Substitutions in a nanobody against an NTF2 family protein

The site on this nuclear transport factor 2 (NTF2) family protein from Miniimonas mixed greasy and charged side chains along its strands, with a helix alongside. A binder had to cover the hydrophobic groups without burying unpaired charges.

Target sequence: MIEPSGTASLHEAESAFQVAFRTGDVVALEEILHPDVRYVGPDGITVDRAADLAARRSGVLVLDEVVELDREVQVFGPVGVSRVLLHLAGSVSGQPIDATLIYTRTWQWVEGRWIVVAAHASLGAVGSQVQAA

Starting nanobody: QVQLVESGGGLVQAGGSLRLSCAASESLFSIYKMGWFRQAPGPEREFVATILLDKDRTYYRNSVKGRFTISRDNAKNTVYLQMNNMKPEDTAVYYCAADTGSDREVTGGYDYWGQGTQVTVSS

In silico complex, binder last:
Amino acid sequence: MIEPSGTASLHEAESAFQVAFRTGDVVALEEILHPDVRYVGPDGITVDRAADLAARRSGVLVLDEVVELDREVQVFGPVGVSRVLLHLAGSVSGQPIDATLIYTRTWQWVEGRWIVVAAHASLGAVGSQVQAA
Amino acid sequence: QVQLVESGGGLVQAGGSLRLSCAASESLFSIYKMGWFRQAPGPEREFVATILLDKDRTYYRNSVKGRFTISRDNAKNTVYLQMNNMKPEDTAVYYCAADTGSDREVTGGYDYWGQGTQVTVSS
Repeated sequence: MIEPSGTASLHEAESAFQVAFRTGDVVALEEILHPDVRYVGPDGITVDRAADLAARRSGVLVLDEVVELDREVQVFGPVGVSRVLLHLAGSVSGQPIDATLIYTRTWQWVEGRWIVVAAHASLGAVGSQVQAA
Repeated sequence: QVQLVESGGGLVQAGGSLRLSCAASESLFSIYKMGWFRQAPGPEREFVATILLDKDRTYYRNSVKGRFTISRDNAKNTVYLQMNNMKPEDTAVYYCAADTGSDREVTGGYDYWGQGTQVTVSS
């Protein structure tokens, strides 16, 4: 029996989102993000889909490296939640970033696919370092 | 297909040290990242440490940073977790995991997992 909105399909959707997220694939991101999505960053500022995509198109947000350190998914009928621990390196408005964040994404199963309807990021409990001792 | 075999678990007193090993069935040069996770009874599995094998870049859970060190030996295709100043909270089954970069969108972004090794820290 195929379960189109189960945990396996949410894992696949999260993986597809992360490919688009890492590569800055604005077309793919636009397809996965709900038009009314709201993202709240670790600074507490809310960003809508148009602003997020514009930051990628303009080069305000550039990601050079995205490393997934951990992932959990939960499915509640047509609602999904993914939580991922990501290390990001790149730049925002020309300022370097090198941070570990926990992203919580809320997904909705609509017309045979998962779409992101909300997201939040907070500072992760993980640090990075160049090869230590 | 990568097989991972953990070893080195056991019983240690609080404040003590233990070194875990994870032998990979393939060259570490063919693996993007390897990491250690742990699972205690009740709580979900949690991230402990990861090494990016192409860059020697390491990441640690904050509660173990400064106490645990992940490292590798390319000649033995082995990744290690040196655990110092251990605490009862470190008691768990420790799992080694690997991401070859081709199927990295499996659980936790790691494609292959070992069977785990028990670590018990007594007070």

All structures and binding outcomes here came from computation, and none was measured. Numbering ran sequentially along each chain, without an antibody scheme. Substituted residues always belonged to the binder.

At the start, binder Phe47, Thr50, Leu52 and Tyr59 covered a patch that included target Val67 and Leu69. Binder Arg45 formed a salt bridge with target Asp70, Lys55 and Arg57 with target Glu65, and Glu105 with target Arg22. Each trial modified the baseline, meaning the best design so far, and was compared with it.

Trial 1. Leu52 to Trp, Asp56 to Thr, Arg57 to His and Thr58 to Gln, all in CDR2, greatly reduced predicted binding. No reliable pose emerged. Leu52 had rested on target Val67, and Arg57 had paired with target Glu65. Tryptophan's bulk or the lost positive charge may have been responsible.

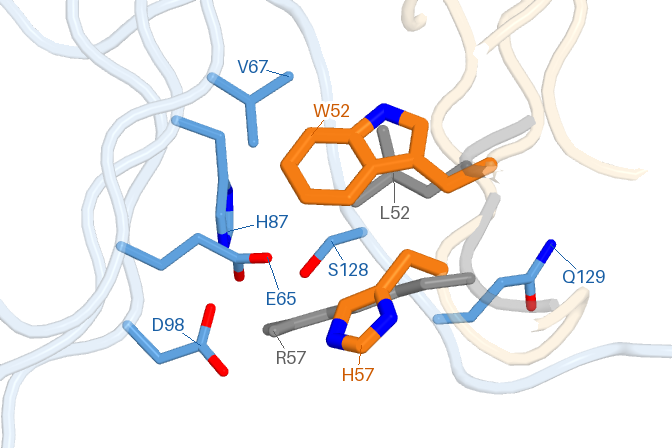
Arg57 to His and Leu52 to Trp near target Glu65 and Val67, with old side chains gray, new ones orange and target residues blue. Dashes in these pictures mark polar contacts in a single prediction; only those that persist from model to model count as bonds in the text.

Trial 2. With Tyr59 to Arg and Thr107 to Ser, the nanobody was expected to be a much weaker binder. Its placement became uncertain. Tyr59 had lain against target Leu69, His87 and Ser128, whereas Thr107 in CDR3 had no steady partner, so the lost ring seemed the likelier cause.

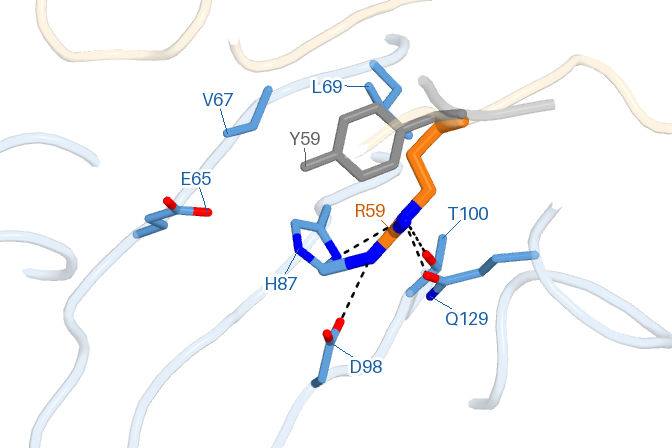
Tyr59 to Arg near target Val67, Leu69 and His87.

Trial 3. Tyr59 to Ser, Thr107 to Tyr, Gly108 to Gln and Tyr110 to Lys sharply reduced predicted binding, leaving no dependable pose. Serine was probably too small to cover target Leu69, although the three CDR3 substitutions could also have contributed.

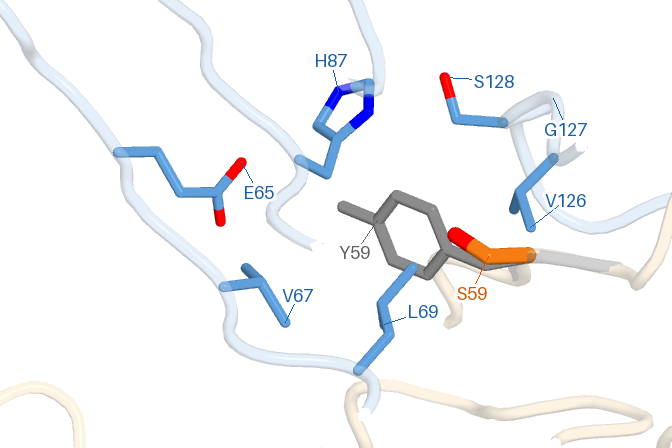
Tyr59 to Ser near target Leu69 and His87.

Trial 4. Leu52 to Ala, Asp56 to Asn, Tyr59 to Phe and Gly109 to Met gave what was expected to be a far weaker binder. The model could not place it reliably. Phenylalanine kept the ring, but alanine offered target Val67 less surface, and methionine might have disturbed the backbone hydrogen bond from Gly109 to target Glu68.

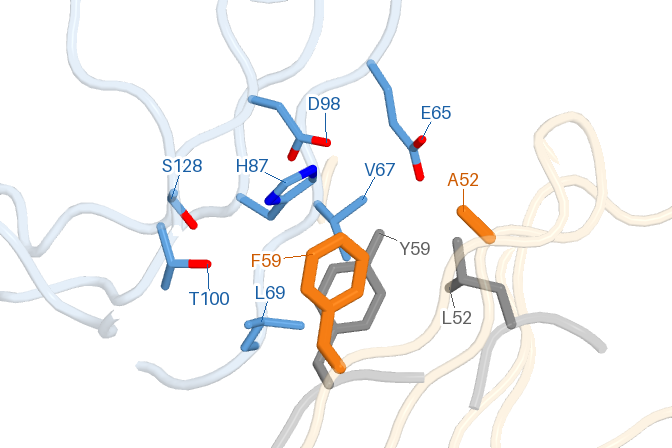
Tyr59 to Phe and Leu52 to Ala near target Val67, Leu69 and His87.

Trial 5. After Tyr32 to Ser and Ile51 to Thr, predicted binding was reduced, and the pose was uncertain. Tyr32 in CDR1 had only grazed target Val67, and Ile51 had no steady partner, so contacts did not explain the loss.

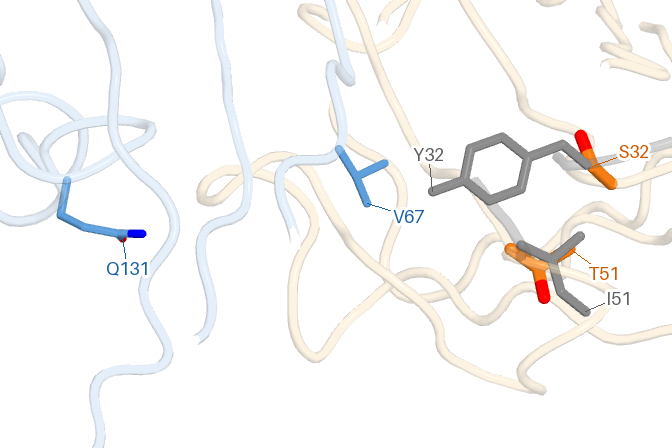
Tyr32 to Ser and Ile51 to Thr, with target Val67 and Gln131.

Trial 6. Tyr59 to Glu with Arg104 to Lys reduced predicted binding heavily. No trustworthy complex resulted. Arg104 had merely brushed target Arg22, and lysine kept its charge. More plausibly, a carboxylate was a poor replacement for the ring against target Leu69. The starting design remained the baseline.

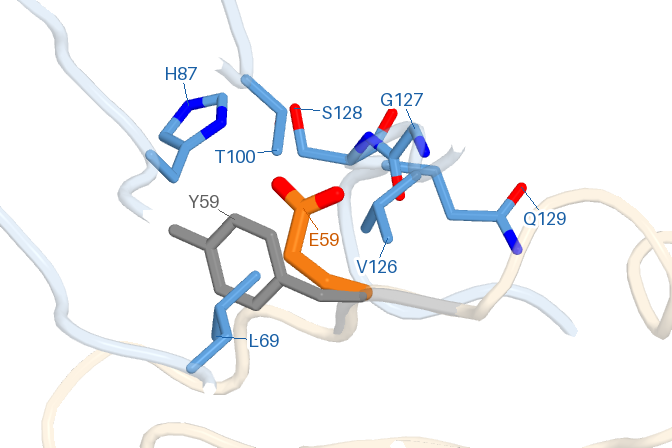
Tyr59 to Glu near target Leu69 and His87.

Trial 7. Met34 to Ile, Thr107 to Asn, Gly108 to His and Gly109 to Pro improved predicted binding. Asn107 gained a backbone hydrogen bond to target Arg71. Pro109 packed against target Glu68, Asp70 and Arg71, replacing glycine's hydrogen bond to target Glu68. His108 lightly touched target His11 and Arg71, while Ile34 had no steady contact. Replacing two glycines may also have stiffened CDR3. All four substitutions entered the baseline, their separate contributions unknown.

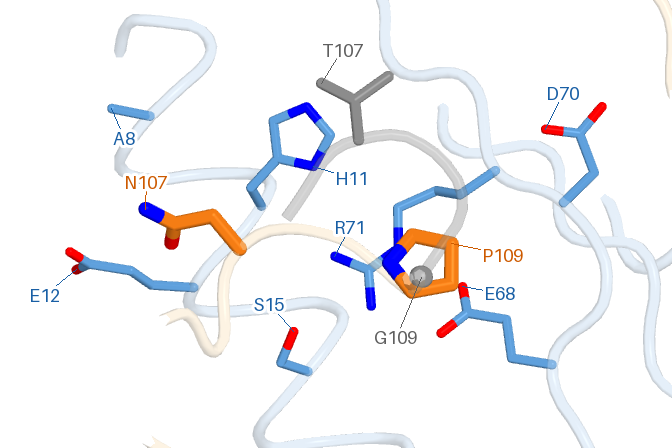
Thr107 to Asn and Gly109 to Pro near target Glu68, Asp70 and Arg71.

Trial 8. Tyr59 to Ile and Pro109 to Lys produced a large reduction in predicted binding. Ile59 still met target Leu69 and His87, but Lys109 only skimmed target Glu68 and lost the packing on target Asp70 and Arg71. Despite the nearby acids, a flexible cation apparently suited this spot less than proline, though isoleucine may have shared the blame.

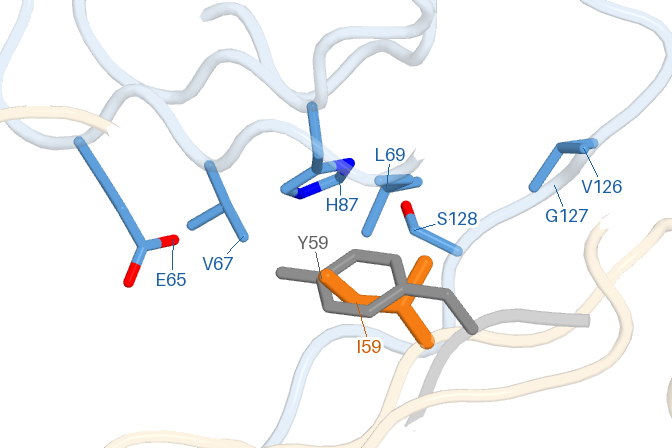
Tyr59 to Ile near target Leu69 and His87.

Trial 9. With Tyr32 to Asp and Tyr110 to His, predicted binding was essentially unchanged. A faint contact with target Val67 disappeared, as did the hydrogen bond from Tyr110 to the backbone of target Leu69. Neither appeared essential, and the baseline was kept.

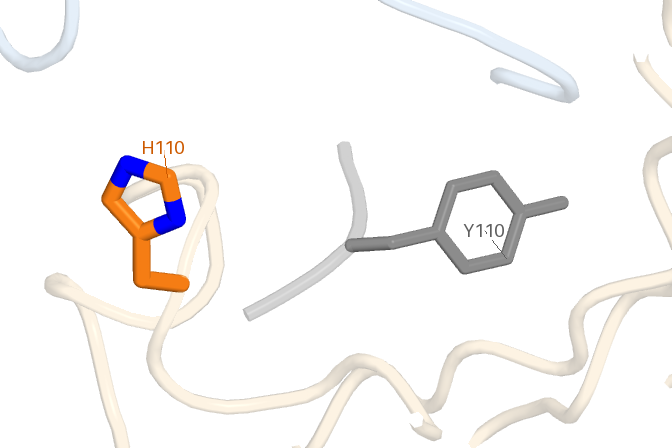
Tyr110 to His, with no target residue near enough to draw.

Trial 10. The variant carrying Tyr32 to Lys, Asp56 to Ser, Tyr59 to Leu and Asn107 to Phe was expected to be a much weaker binder. It had no reliable pose. Both the ring on target Leu69 and His87 and the asparagine next to target Arg71 had been replaced, and either could have mattered.

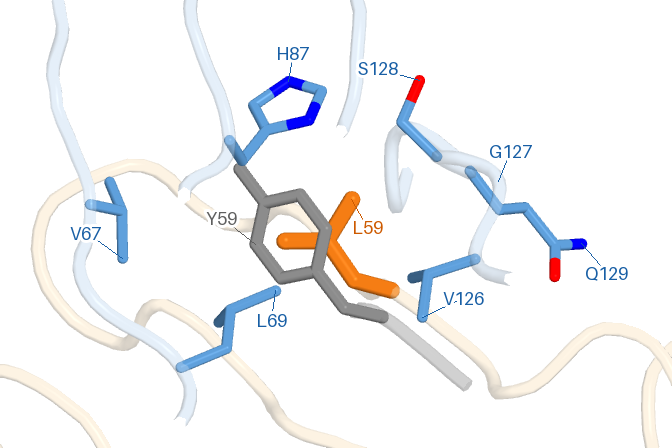
Tyr59 to Leu near target Val67, Leu69 and His87.

Trial 11. Asp56 to Ile and Tyr59 to Asn strongly reduced predicted binding, and the complex was poorly defined. Asp56 had lacked a steady partner in the baseline, so the likelier problem was a small polar amide replacing the ring over target Leu69 and His87.

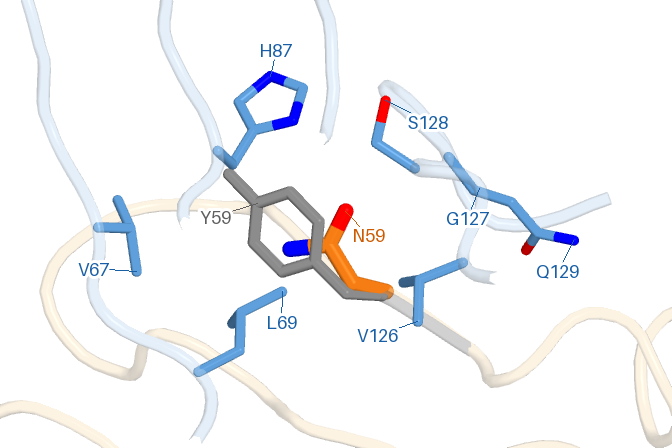
Tyr59 to Asn near target Leu69 and His87.

Trial 12. Asn107 to Gly with Pro109 to Leu left predicted binding much reduced. Gly107 lost the hydrogen bond to target Arg71, and Leu109 retained only target Glu68 of proline's three partners. Both substitutions allowed more backbone freedom, which may have loosened CDR3.

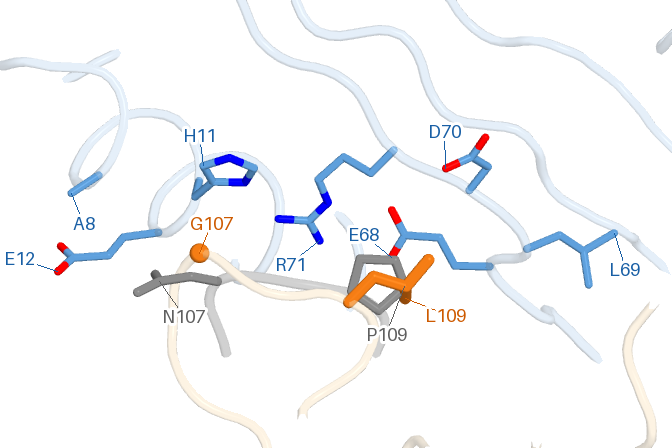
Pro109 to Leu and Asn107 to Gly near target Glu68, Asp70 and Arg71.

Trial 13. Thr50 to Leu and Val106 to Glu left predicted binding about the same. Leu50 packed on target Leu69 as threonine had. Glu106 lay against target Ser15 and Val19, where valine had only grazed target His11 and Ser15. A like-charge approach between binder Glu44 and target Glu72 also vanished. These changes brought no net gain and were not kept.

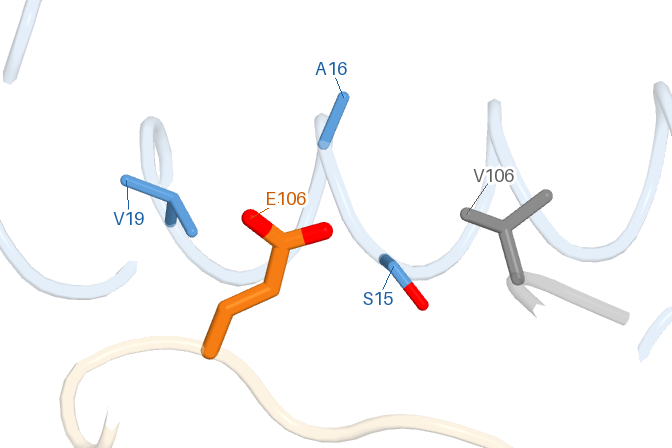
Val106 to Glu near target Ser15, Ala16 and Val19.

Trial 14. With Gly101 to Arg and Arg104 to Lys, both in CDR3, the nanobody was expected to be a much stronger binder. Their own contacts did not explain this: Arg101 had no steady partner, and Lys104 only brushed target Arg22. Nearby, however, Asn107 now also hydrogen-bonded to target Ser15, Gln18 and the Val66 backbone, suggesting a better-seated loop. The pair joined the baseline.

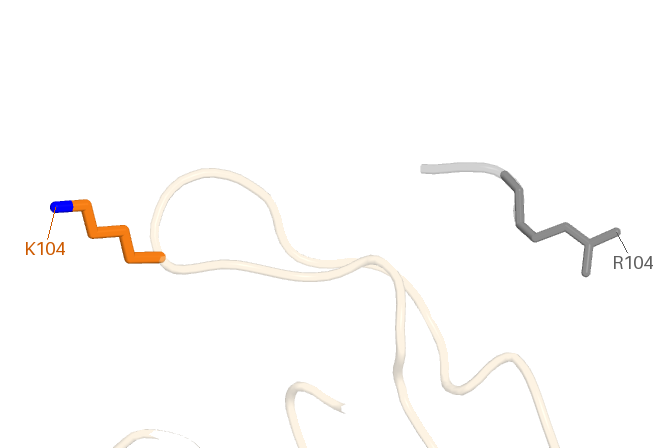
Arg104 to Lys, with no target residue within drawing range.

Trial 15. Leu52 to Ile and Tyr59 to Arg greatly reduced predicted binding. The pose became unreliable. Both original residues had covered target Val67, with Tyr59 also spanning target Leu69 and His87. A charged group probably suited this patch poorly, and isoleucine's different branching may have added to the loss.

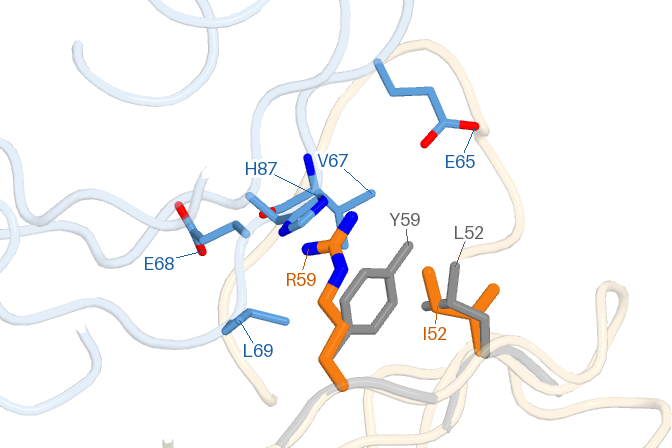
Tyr59 to Arg and Leu52 to Ile near target Val67, Leu69 and His87.

Trial 16. Tyr59 to Met with Asn107 to Tyr was expected to make a far weaker binder, and no convincing pose was found. Asn107 had sat between the target's helix and strand, where a bulky ring might not fit or reproduce its hydrogen bonds. The simultaneous loss of Tyr59 left the cause unresolved.

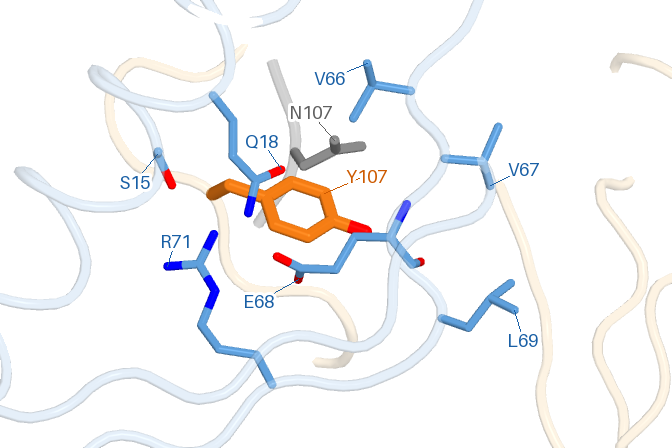
Asn107 to Tyr near target Ser15, Gln18, Val66 and Arg71.

Trial 17. Thr50 to Ser and Tyr110 to Met improved predicted binding. Ser50 touched target Leu69 more lightly than threonine had, and Met110 lost the hydrogen bond to that residue's backbone, so contacts offered no explanation for the gain. Both substitutions were kept.

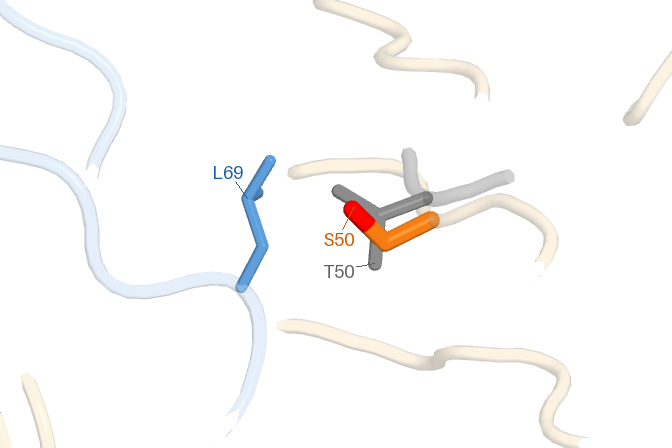
Thr50 to Ser beside target Leu69.

This last baseline, combining trials 7, 14 and 17, was the best design overall. It had a confidently modelled interface and was expected to be a much stronger binder than the starting nanobody.

Final nanobody: QVQLVESGGGLVQAGGSLRLSCAASESLFSIYKIGWFRQAPGPEREFVASILLDKDRTYYRNSVKGRFTISRDNAKNTVYLQMNNMKPEDTAVYYCAADTRSDKEVNHPMDYWGQGTQVTVSS

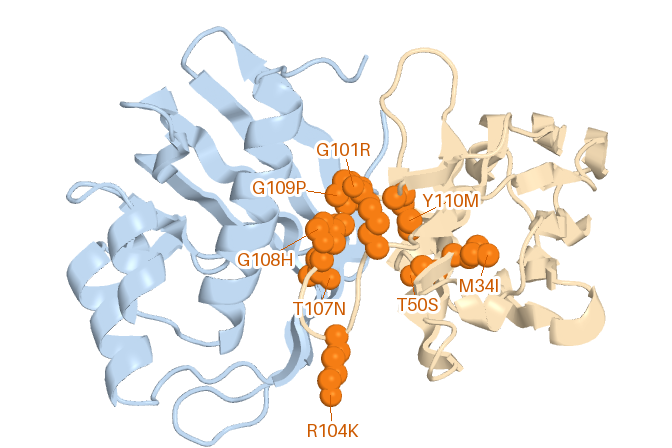
The final complex, with the target pale blue, the binder pale orange and side chains differing from the start as orange spheres.

The predictions favored hydrophobic cover for target Val67, Leu69, Leu85 and His87, supplied by binder Phe47, Leu52 and Tyr59. Around it, binder Arg45, Arg57 and Glu105 supplied opposite charges for target Asp70, Glu65 and Arg22, while binder Lys33 hydrogen-bonded to the backbone of target Glu68. In CDR3, the predictions favored a small hydrogen-bonding Asn107 between helix and strand, and a rigid Pro109 against target His11 and Arg71. The pairs Arg101 with Lys104 and Ser50 with Met110 were also favored, despite little direct contact.

The substitutions to avoid were those at binder Leu52 and Tyr59, and at Asn107 and Pro109 once these were in place. Every such variant had much weaker predicted binding, although none tested a single substitution alone.